The starting design is an antibody Fv modelled against a bacterial nucleotidyltransferase domain-containing protein. Its heavy chain lies along an acidic helix, its light chain reaches a neighbouring helix, and the two meet around the loop that follows the acidic one. All structures and outcomes here are computed, and none has been confirmed by experiment.

Target sequence: MKRIEDIDTGLKPQVIAAIRGVLLEYPEIESAILYGSRATGQWRRASDIDLTLTGKSLTYARLCEIDYELDELLLPWKIDLSILHQIKNPELVRRIEIDGVLLYEAHTKDETVTPSVSGNTS

Starting design: VH: EVQLQQSGAELVRAGSSVKMSCKASGYSFTNTLINWVKQRPGQGLEWIGYIIPASDVTKYNEKFKGKTTLTVDKSSSTAYMQLRSLTSEDSAVYFCARQDYRSVNEPKLYWGQGTTLTVSS VL: DIQMTQTTSSLSASLGDRVTISCRASQDILGSLNWYQQKPDGTVKLLIYYASNLRSGVPSRFSGSGSGTDYSLTISNLEQEDIATYFCQQGLRSPYTFGGGTKLEIK

Predicted complex (target, then binder):
């Protein structure tokens, strides 16, 4: 999957960083995938930010919380937020697989400063 | 037309509690987030926290945990803030501000008129 | 917590002047900076969101700029109705902190 840094999304780096900062607060999120016109380079200035999240533990209730936290940024674009495995339209899922751009990926918790146990297992 | 109507001014004794209201109108209460903000003279504005009416999820500024409780009554489209163990430091104007789900790019953010609280000893 | 500082607490200017109000964050807020106007009667409204985006219905003489830790609100051609206190607020991370405010008065 392409990385956000390699694509002209029409979004400044600070906007991407602000979105990542919100997502970082939610350990249930494994990744976030940008899709739609901003992912294909066919964006207009007013284009929405189409974003879908991955993570086995994500629920609709949790998605709503994340959505409001993203809205607190007061970005000049609407964010259309979903959970990938809850999308029922198979054509949309295929378009995300083909055109999707990785915006965020959760880091592996590999810290050696304190005694550590294996990270989360599914 | 008024988007938020806050309850009237309060004069209460130190050590007691107060519950003030913020009634939303003209829009779906369940597609919103209600922020609360404190304004003391000379102290500026402080964010207290928010509540999401659809799920009753709250988030508090750590400074106000233990002092405040945010609740909603969906049937009356009213958000409430309770302050407990009142002191003179709680004397302030309190605002609610609703941030509605937007279908356009411009944010939908509206402030109430504020509720003045005076705590007497 | 991210601290927001408006070093000028009070400012006097003449009608027609260009006025600039500064706001500094204690760390990079990634453009997530809003400006609010509080009129003398206490009413508060959003003027500018995400550093530089003017809300509908706000006069075009208002503008916002800045990035990183340093932001400003500019009022060109100052008018009588601009008597107010102006607050910045960061929206990047809770608690969503405000600057101390800048009270604008007309000479």
């Amino acid at each position: 999957m392409k990385r956000i840094e390699d694509i002209d999304t029409g979004l400044k780096p600070q906007v991407i960083a602000a979105i990542r900062g919100v997502l970082l607060e939610y350990p249930e999120i494994e990744s976030a995938i940008l899709y739609g016109s901003r992912a294909t380079g066919q964006w207009r200035r007013a284009s929405d930010i189409d974003l879908t999240l991955t993570g086995k533990s994500l629920t609709y209730a949790r998605l709503c919380e994340i959505d409001y936290e993203l809205d607190e940024l007061l970005l000049p674009w609407k964010i259309d937020l979903s959970i990938l495995h809850q999308i029922k339209n198979p054509e949309l899922v295929r378009r995300i697989e083909i055109d999707g751009v990785l915006l965020y990926e959760a880091h592996t918790k590999d810290e050696t400063v304190t005694p550590s146990v294996s990270g989360n297992t599914s | 037309e008024v988007q938020l109507q806050q309850s009237g001014a309060e004069l209460v004794r130190a050590g007691s509690s107060v519950k003030m209201s913020c009634k939303a109108s003209g829009y779906s209460f369940t597609n919103t987030l209600i922020n609360w903000v404190k304004q003391r003279p000379g102290q500026g504005l402080e964010w207290i926290g928010y509540i999401i009416p659809a799920s009753d999820v709250t988030k508090y500024n750590e400074k106000f945990k233990g002092k405040t409780t945010l609740t909603v009554d969906k049937s009356s489209s009213t958000a409430y803030m309770q302050l407990r163990s009142l002191t003179s430091e709680d004397s302030a104007v309190y605002f609610c501000a609703r941030q509605d789900y937007r279908s356009v790019n411009e944010p939908k953010l509206y402030w109430g008129q504020g509720t003045t609280l005076t705590v007497s000893s | 917590d991210i601290q927001m500082t408006q070093t000028t607490s009070s400012l006097s200017a003449s009608l027609g002047d260009r006025v600039t109000i500064s706001c500094r964050a204690s760390q990079d807020i990634l453009g997530s900076l809003n400006w609010y106007q509080q009129k003398p009667d206490g009413t508060v409204k959003l003027l500018i969101y995400y550093a530089s985006n003017l809300r509908s219905g706000v006069p075009s003489r208002f503008s916002g700029s800045g990035s990183g830790t340093d932001y400003s609100l500019t009022i060109s051609n100052l008018e009588q109705e601009d008597i107010a206190t102006y607050f910045c607020q960061q929206g990047l991370r809770s608690p969503y902190t405000f600057g101390g405010g800048t009270k604008l008065e007309i000479k």

Binder residues carry H: or L: for the heavy or light chain and are numbered sequentially along each, rather than by an antibody scheme. Residues without a prefix are the target's. At the outset, the heavy chain faces E65, Y68, E69, D71 and E72, the light chain covers V15, A17 and A18, and both touch the loop running from L74 to K78. Each step is compared with the working design, the best one so far.

Step 1 makes H:T32F in CDR-H1 and H:S103K in CDR-H3, and the predicted complex is far looser. H:T32 had a backbone hydrogen bond with Y68, while H:S103 only grazed K78. The variant has no reliable placement on the target. The phenyl ring may be too bulky, or the new lysine may repel K78, but the two effects cannot be separated. Both changes are dropped.

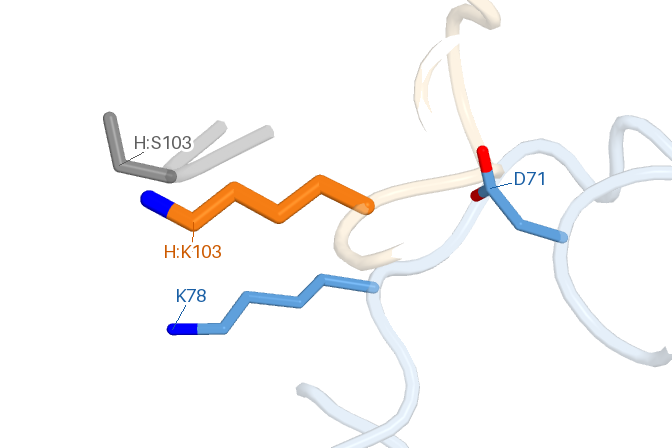
H:S103K near D71 and K78, with the variant overlaid on the earlier pose, the old side chain in gray, the new one in orange and target residues in blue. Each close-up shows one of several predicted models, with close polar atoms joined by dashes; the text follows the consensus of the predictions, so the two can differ.

Step 2 is L:L92Q in CDR-L3, and the binding prediction improves. Leucine rested against A18. Glutamine keeps that contact and adds a hydrogen bond to the A18 backbone, which probably accounts for the gain: a small target side chain leaves the main chain within reach of an amide. L:Q92 enters the working design.

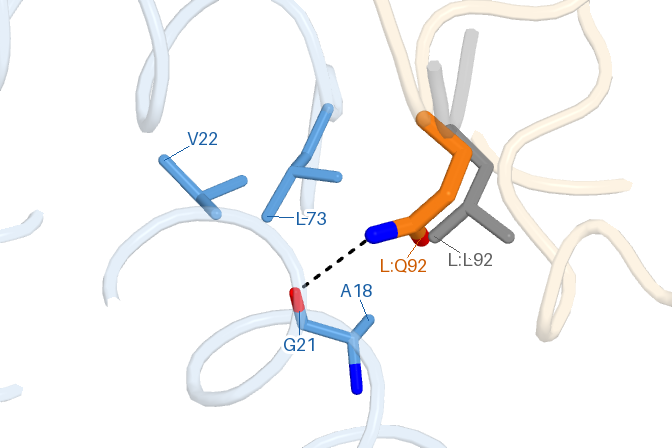
L:L92Q beside A18, G21, V22 and L73.

Step 3 tries L:Q92E, which is computed to rank far below the working design. No dependable pose remains. Glutamate has nearly the shape of glutamine, but it cannot donate a hydrogen bond to a backbone carbonyl, and it brings negative charge to an already acidic surface. Either could explain the loss, and glutamine stays.

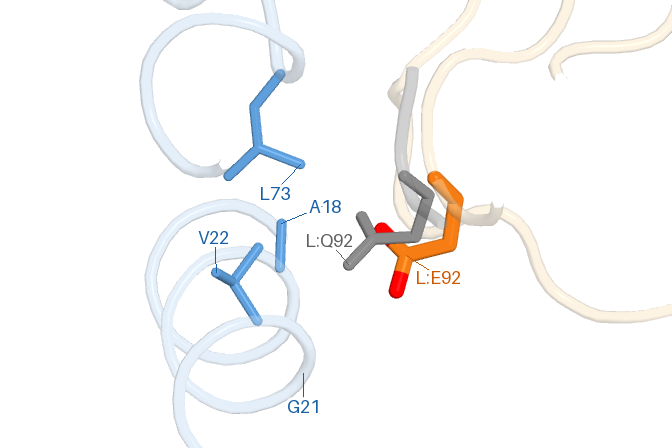
L:Q92E with A18, G21, V22 and L73.

With the framework change L:Y49L in step 4, the complex is expected to be much looser. The tyrosine lay against L74 and P76, and with leucine the binder finds no convincing position. Leucine is hydrophobic too, so the loop seems to need the reach or flat face of a ring. The change is discarded.

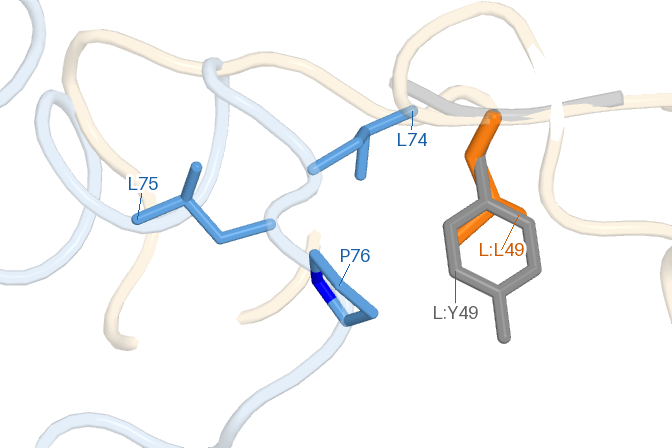
L:Y49L near L74, L75 and P76, with the variant superposed on the earlier pose.

Step 5 pairs H:Y50F in CDR-H2 with L:Y96V in CDR-L3, and predicted binding weakens sharply. Both tyrosines hydrogen-bonded to E69, and neither replacement can. The phenylalanine now leans on Y68, and the valine still touches E72. Y68 also loses its contacts with H:T32 and H:I52. Depriving the E69 carboxylate of these donors is a plausible cause, though neither change is tested alone. The tyrosines remain.

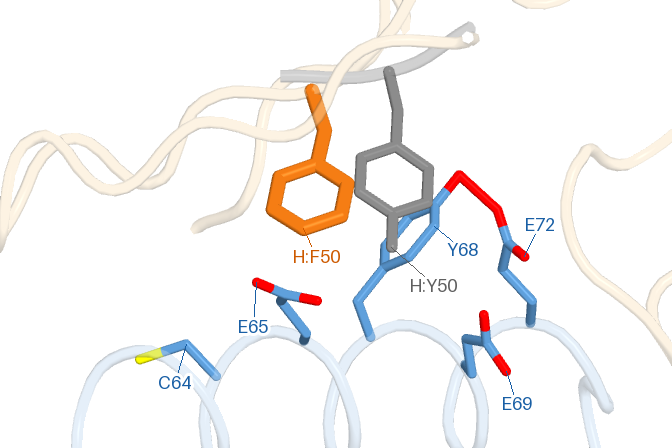
H:Y50F among C64, E65, Y68, E69 and E72.

Step 6 combines H:I52W in CDR-H2 with L:Q92G, and the prediction puts it far below the working design. Tryptophan keeps the isoleucine's contacts with E65 and Y68 and adds a hydrogen bond to E69. Glycine gives up A18 and only brushes L74. The binder adopts a different pose, so the new bond is no simple addition to the old interface. Neither change is kept.

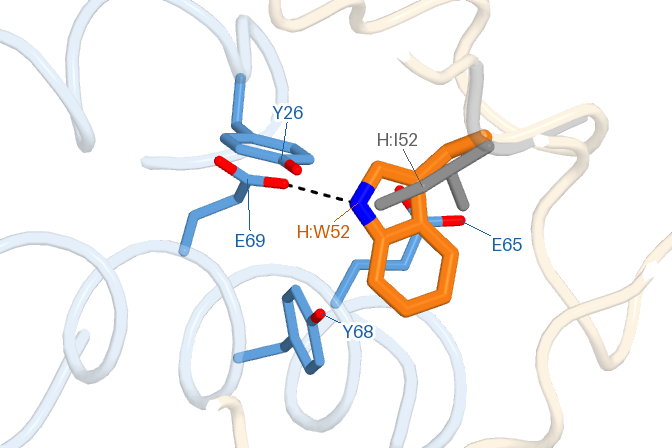
H:I52W with Y26, E65, Y68 and E69, the old binder overlaid on the new pose.

Step 7 places L:N34F in CDR-L1 and gives a much looser predicted complex. The asparagine sat against L74. Although phenylalanine would suit a leucine chemically, no credible pose results, which suggests too little room for a ring here. L:N34 stays.

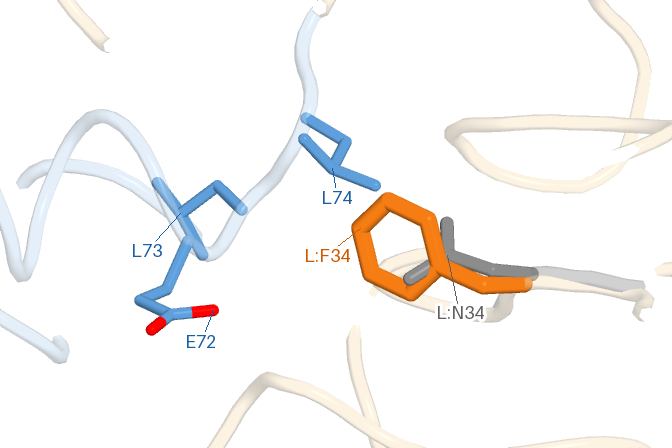
L:N34F near E72, L73 and L74, with the variant set on the earlier pose.

Step 8 makes H:N35R in CDR-H1 and L:L30Y in CDR-L1, and modelled binding improves. The hydrogen bond from H:N35 to E72 becomes a salt bridge, while the tyrosine covers A17 and A18 as the leucine did. Charge pairing is an attractive explanation, but the broader ring may also help, and neither can be credited alone. Both join the working design.

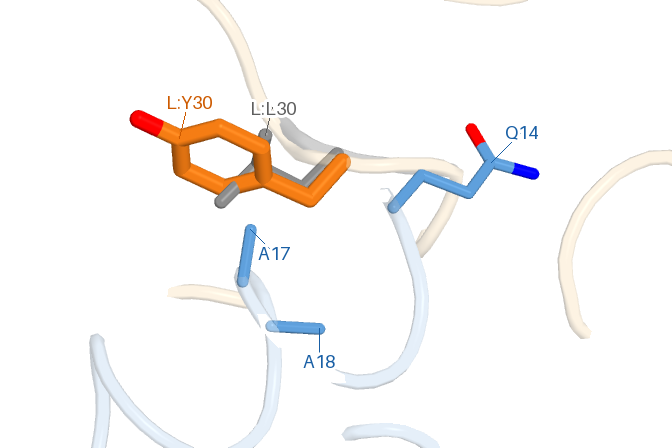
L:L30Y beside Q14, A17 and A18.

Step 9, L:G91Y in CDR-L3, is computed to fall far below the working design. Glycine made only slight contact with E72 and L73, and the tyrosine variant cannot be placed with confidence. What looks like a gap to fill may be clearance that the helix needs. Glycine is retained.

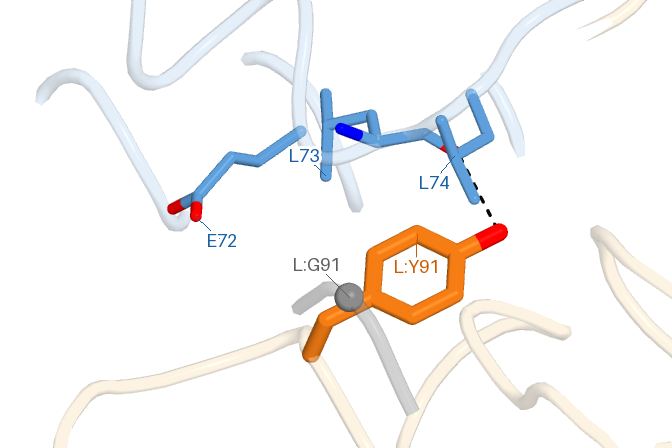
L:G91Y with E72, L73 and L74.

In step 10, L:S32R in CDR-L1 is predicted to loosen the complex greatly. Serine nestled against L73 and hydrogen-bonded to its backbone. With arginine there is no trustworthy pose, even though E69 and E72 are nearby. Size probably outweighs any favourable charge at this close approach, and serine stays.

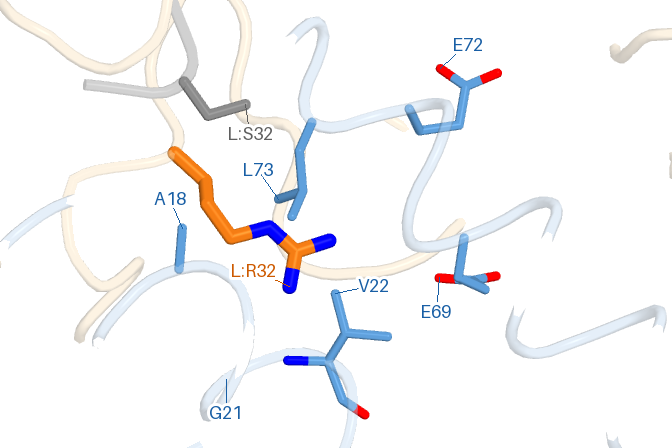
L:S32R amid A18, G21, V22, E69, E72 and L73.

Step 11 brings H:L33I in CDR-H1 together with H:S103L, and the binding prediction is about the same. Isoleucine touches Y68 as leucine did, and H:L103 has no lasting contact where serine skimmed K78. The backbone hydrogen bonds between H:T32 and Y68 and between H:Q99 and D71 disappear at no evident net cost. The working design is unchanged.

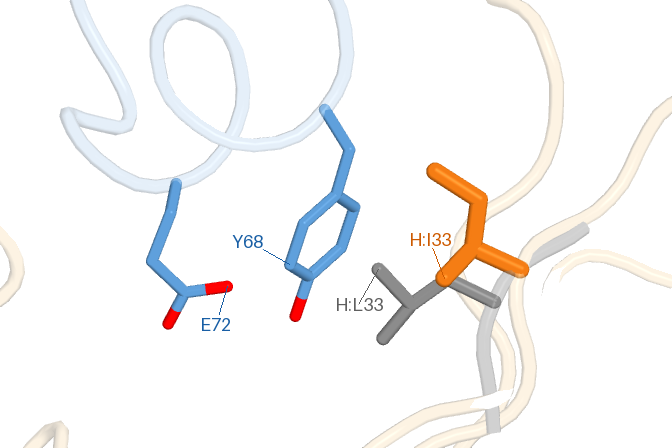
H:L33I next to Y68 and E72.

Step 12, with H:L33F and L:S32Y, comes out far below the working design in the prediction. Phenylalanine spreads over D67, Y68 and D71. Tyrosine still touches L73, but trades the bond to that backbone for one to the A18 backbone and leans on A18 as well. These wider contacts belong to a different pose. Bulk replacing L:S32 is again a suspect, although the phenylalanine may contribute. Both are dropped.

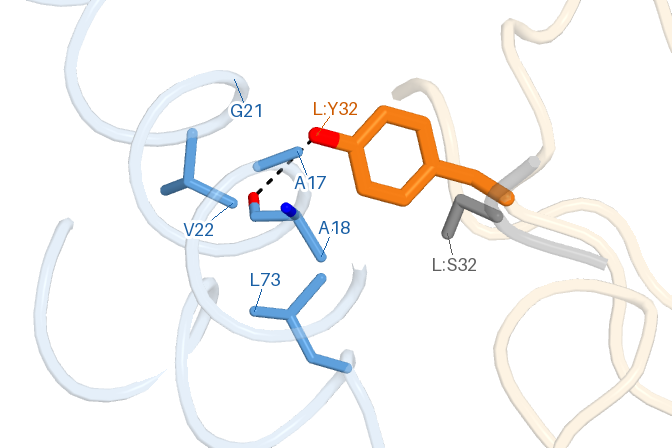
L:S32Y with A17, A18, G21, V22 and L73, the old binder superposed on the new pose.

Step 13 makes H:L33R, and the modelled complex is likely tighter. Arginine keeps the contact with Y68, lies along D71, and forms salt bridges with D67 and D71. Its hydrocarbon stem can apparently do the leucine's job while its tip pairs with the acids, which isoleucine and phenylalanine cannot do. Nearby, H:R35 gains a hydrogen bond to Y68, H:Y50 meets that ring and H:I52 reaches C64, while the H:T32 backbone bond is lost. H:R33 is carried forward.

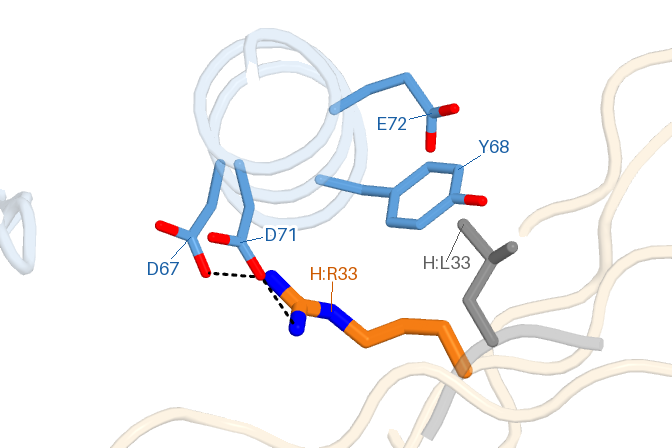
H:L33R with D67, Y68, D71 and E72.

Step 14 joins L:S32H with L:Y50P in CDR-L2, and predicted binding is much weaker. Histidine bonds to the A18 backbone instead of the L73 backbone and touches A18, G21, V22 and L73. Proline meets only L73, giving up the tyrosine's hydrogen bond to Q14 and its cover of V15, L75 and P76. The pose shifts, and the heavy chain feels it: H:R33 swaps D67 for E72, H:R35 loses its bond to Y68, and H:Y50 loses its bond to E69. Either change could be responsible, and neither is kept.

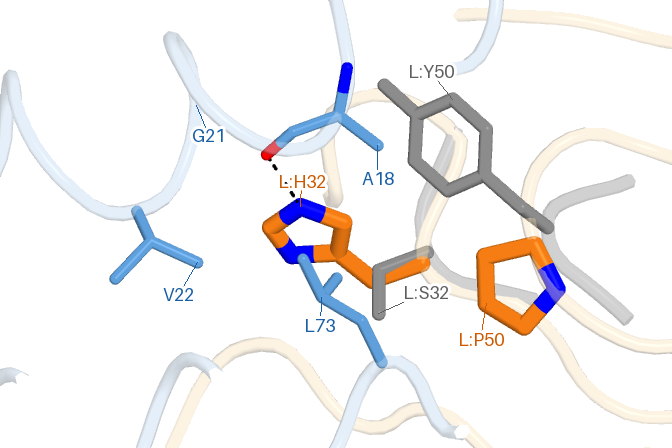
L:Y50P and L:S32H near A18, G21, V22 and L73, with the old binder overlaid on the new pose.

Step 15, L:Y49F, is computed to be about level with the working design. Phenylalanine preserves the contacts with L74 and P76. Read alongside the leucine of step 4, this suggests that the ring matters and the hydroxyl is dispensable. With no gain, tyrosine stays.

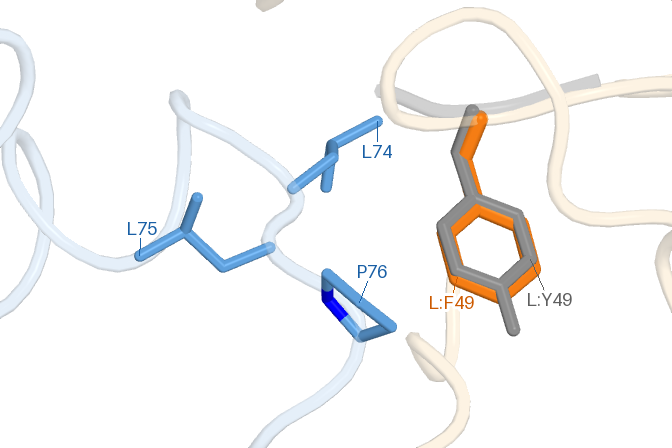
L:Y49F against L74, L75 and P76.

With H:K59R in CDR-H2 at step 16, the predicted complex is essentially as tight as before. Lysine already formed salt bridges with E65 and E69. Arginine keeps them, lies against E69 and adds a hydrogen bond to Y26. The extra contacts bring no clear benefit, perhaps because the shared positive charge does most of the work. Lysine is retained.

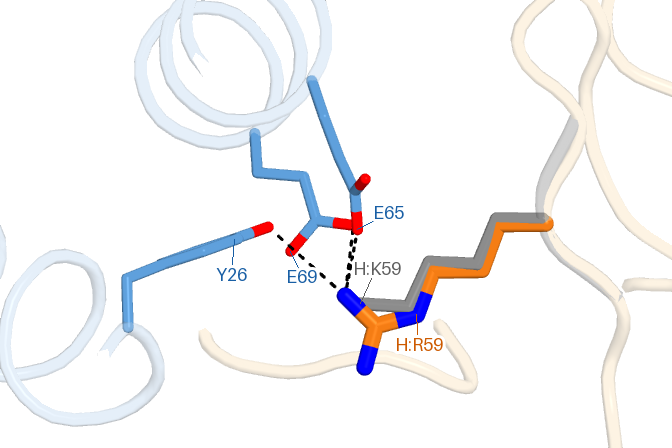
H:K59R with Y26, E65 and E69.

Step 17 tries H:A54I in CDR-H2, and the binding prediction hardly moves. Alanine grazed Y60, and isoleucine only grazes Y60 and C64. The position seems too peripheral for the larger side chain to bury much surface, and the change is not adopted.

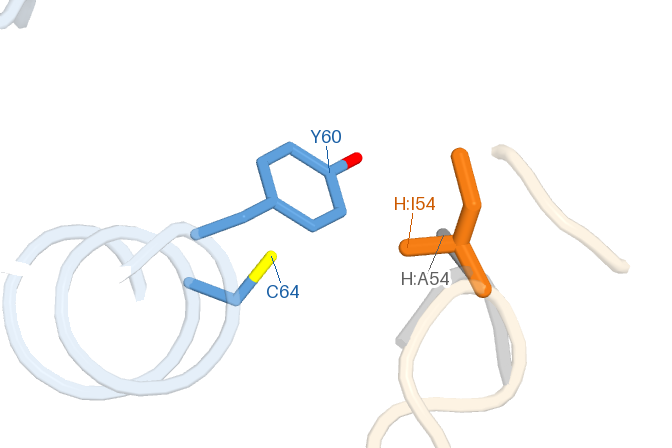
H:A54I near Y60 and C64.

The best design overall is the one from step 13, carrying H:L33R, H:N35R, L:L30Y and L:L92Q. It is predicted to bind far better than the starting design, with a confidently modelled interface.

Final design: VH: EVQLQQSGAELVRAGSSVKMSCKASGYSFTNTRIRWVKQRPGQGLEWIGYIIPASDVTKYNEKFKGKTTLTVDKSSSTAYMQLRSLTSEDSAVYFCARQDYRSVNEPKLYWGQGTTLTVSS VL: DIQMTQTTSSLSASLGDRVTISCRASQDIYGSLNWYQQKPDGTVKLLIYYASNLRSGVPSRFSGSGSGTDYSLTISNLEQEDIATYFCQQGQRSPYTFGGGTKLEIK

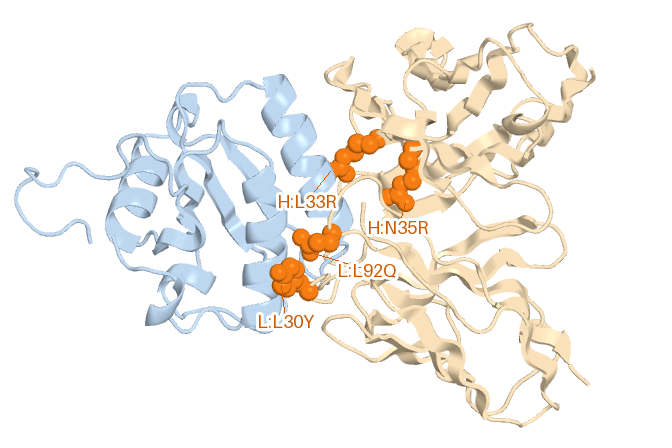
The whole final complex, with the target in pale blue, the binder in pale orange and side chains that differ from the start as orange spheres.

Along the acidic helix, the predictions favour long, positively charged side chains: H:R33 for D67 and D71, H:R35 for E72, and lysine or arginine at H:59 for E65 and E69. They also favour keeping the hydroxyls of H:Y50 and L:Y96 on E69, though these were only removed together. In CDR-H3, the untested H:Q99, H:R102 and H:N105 hold D71 and the backbone of the adjoining loop. The hydrophobic part of that loop is best served by an aromatic ring at L:49, with L:Y50 alongside. At A18, the preference is for a neutral hydrogen-bond donor, L:Q92, with L:Y30 covering the alanines.

The predictions argue against an acid at L:92, leucine at L:49, and bulk at L:S32, L:N34 or L:G91, where small residues approach E72, L73 and L74 closely. Extra contacts offer little at the rim, and the variants that gain them while moving the binder out of its pose are all predicted to be far worse.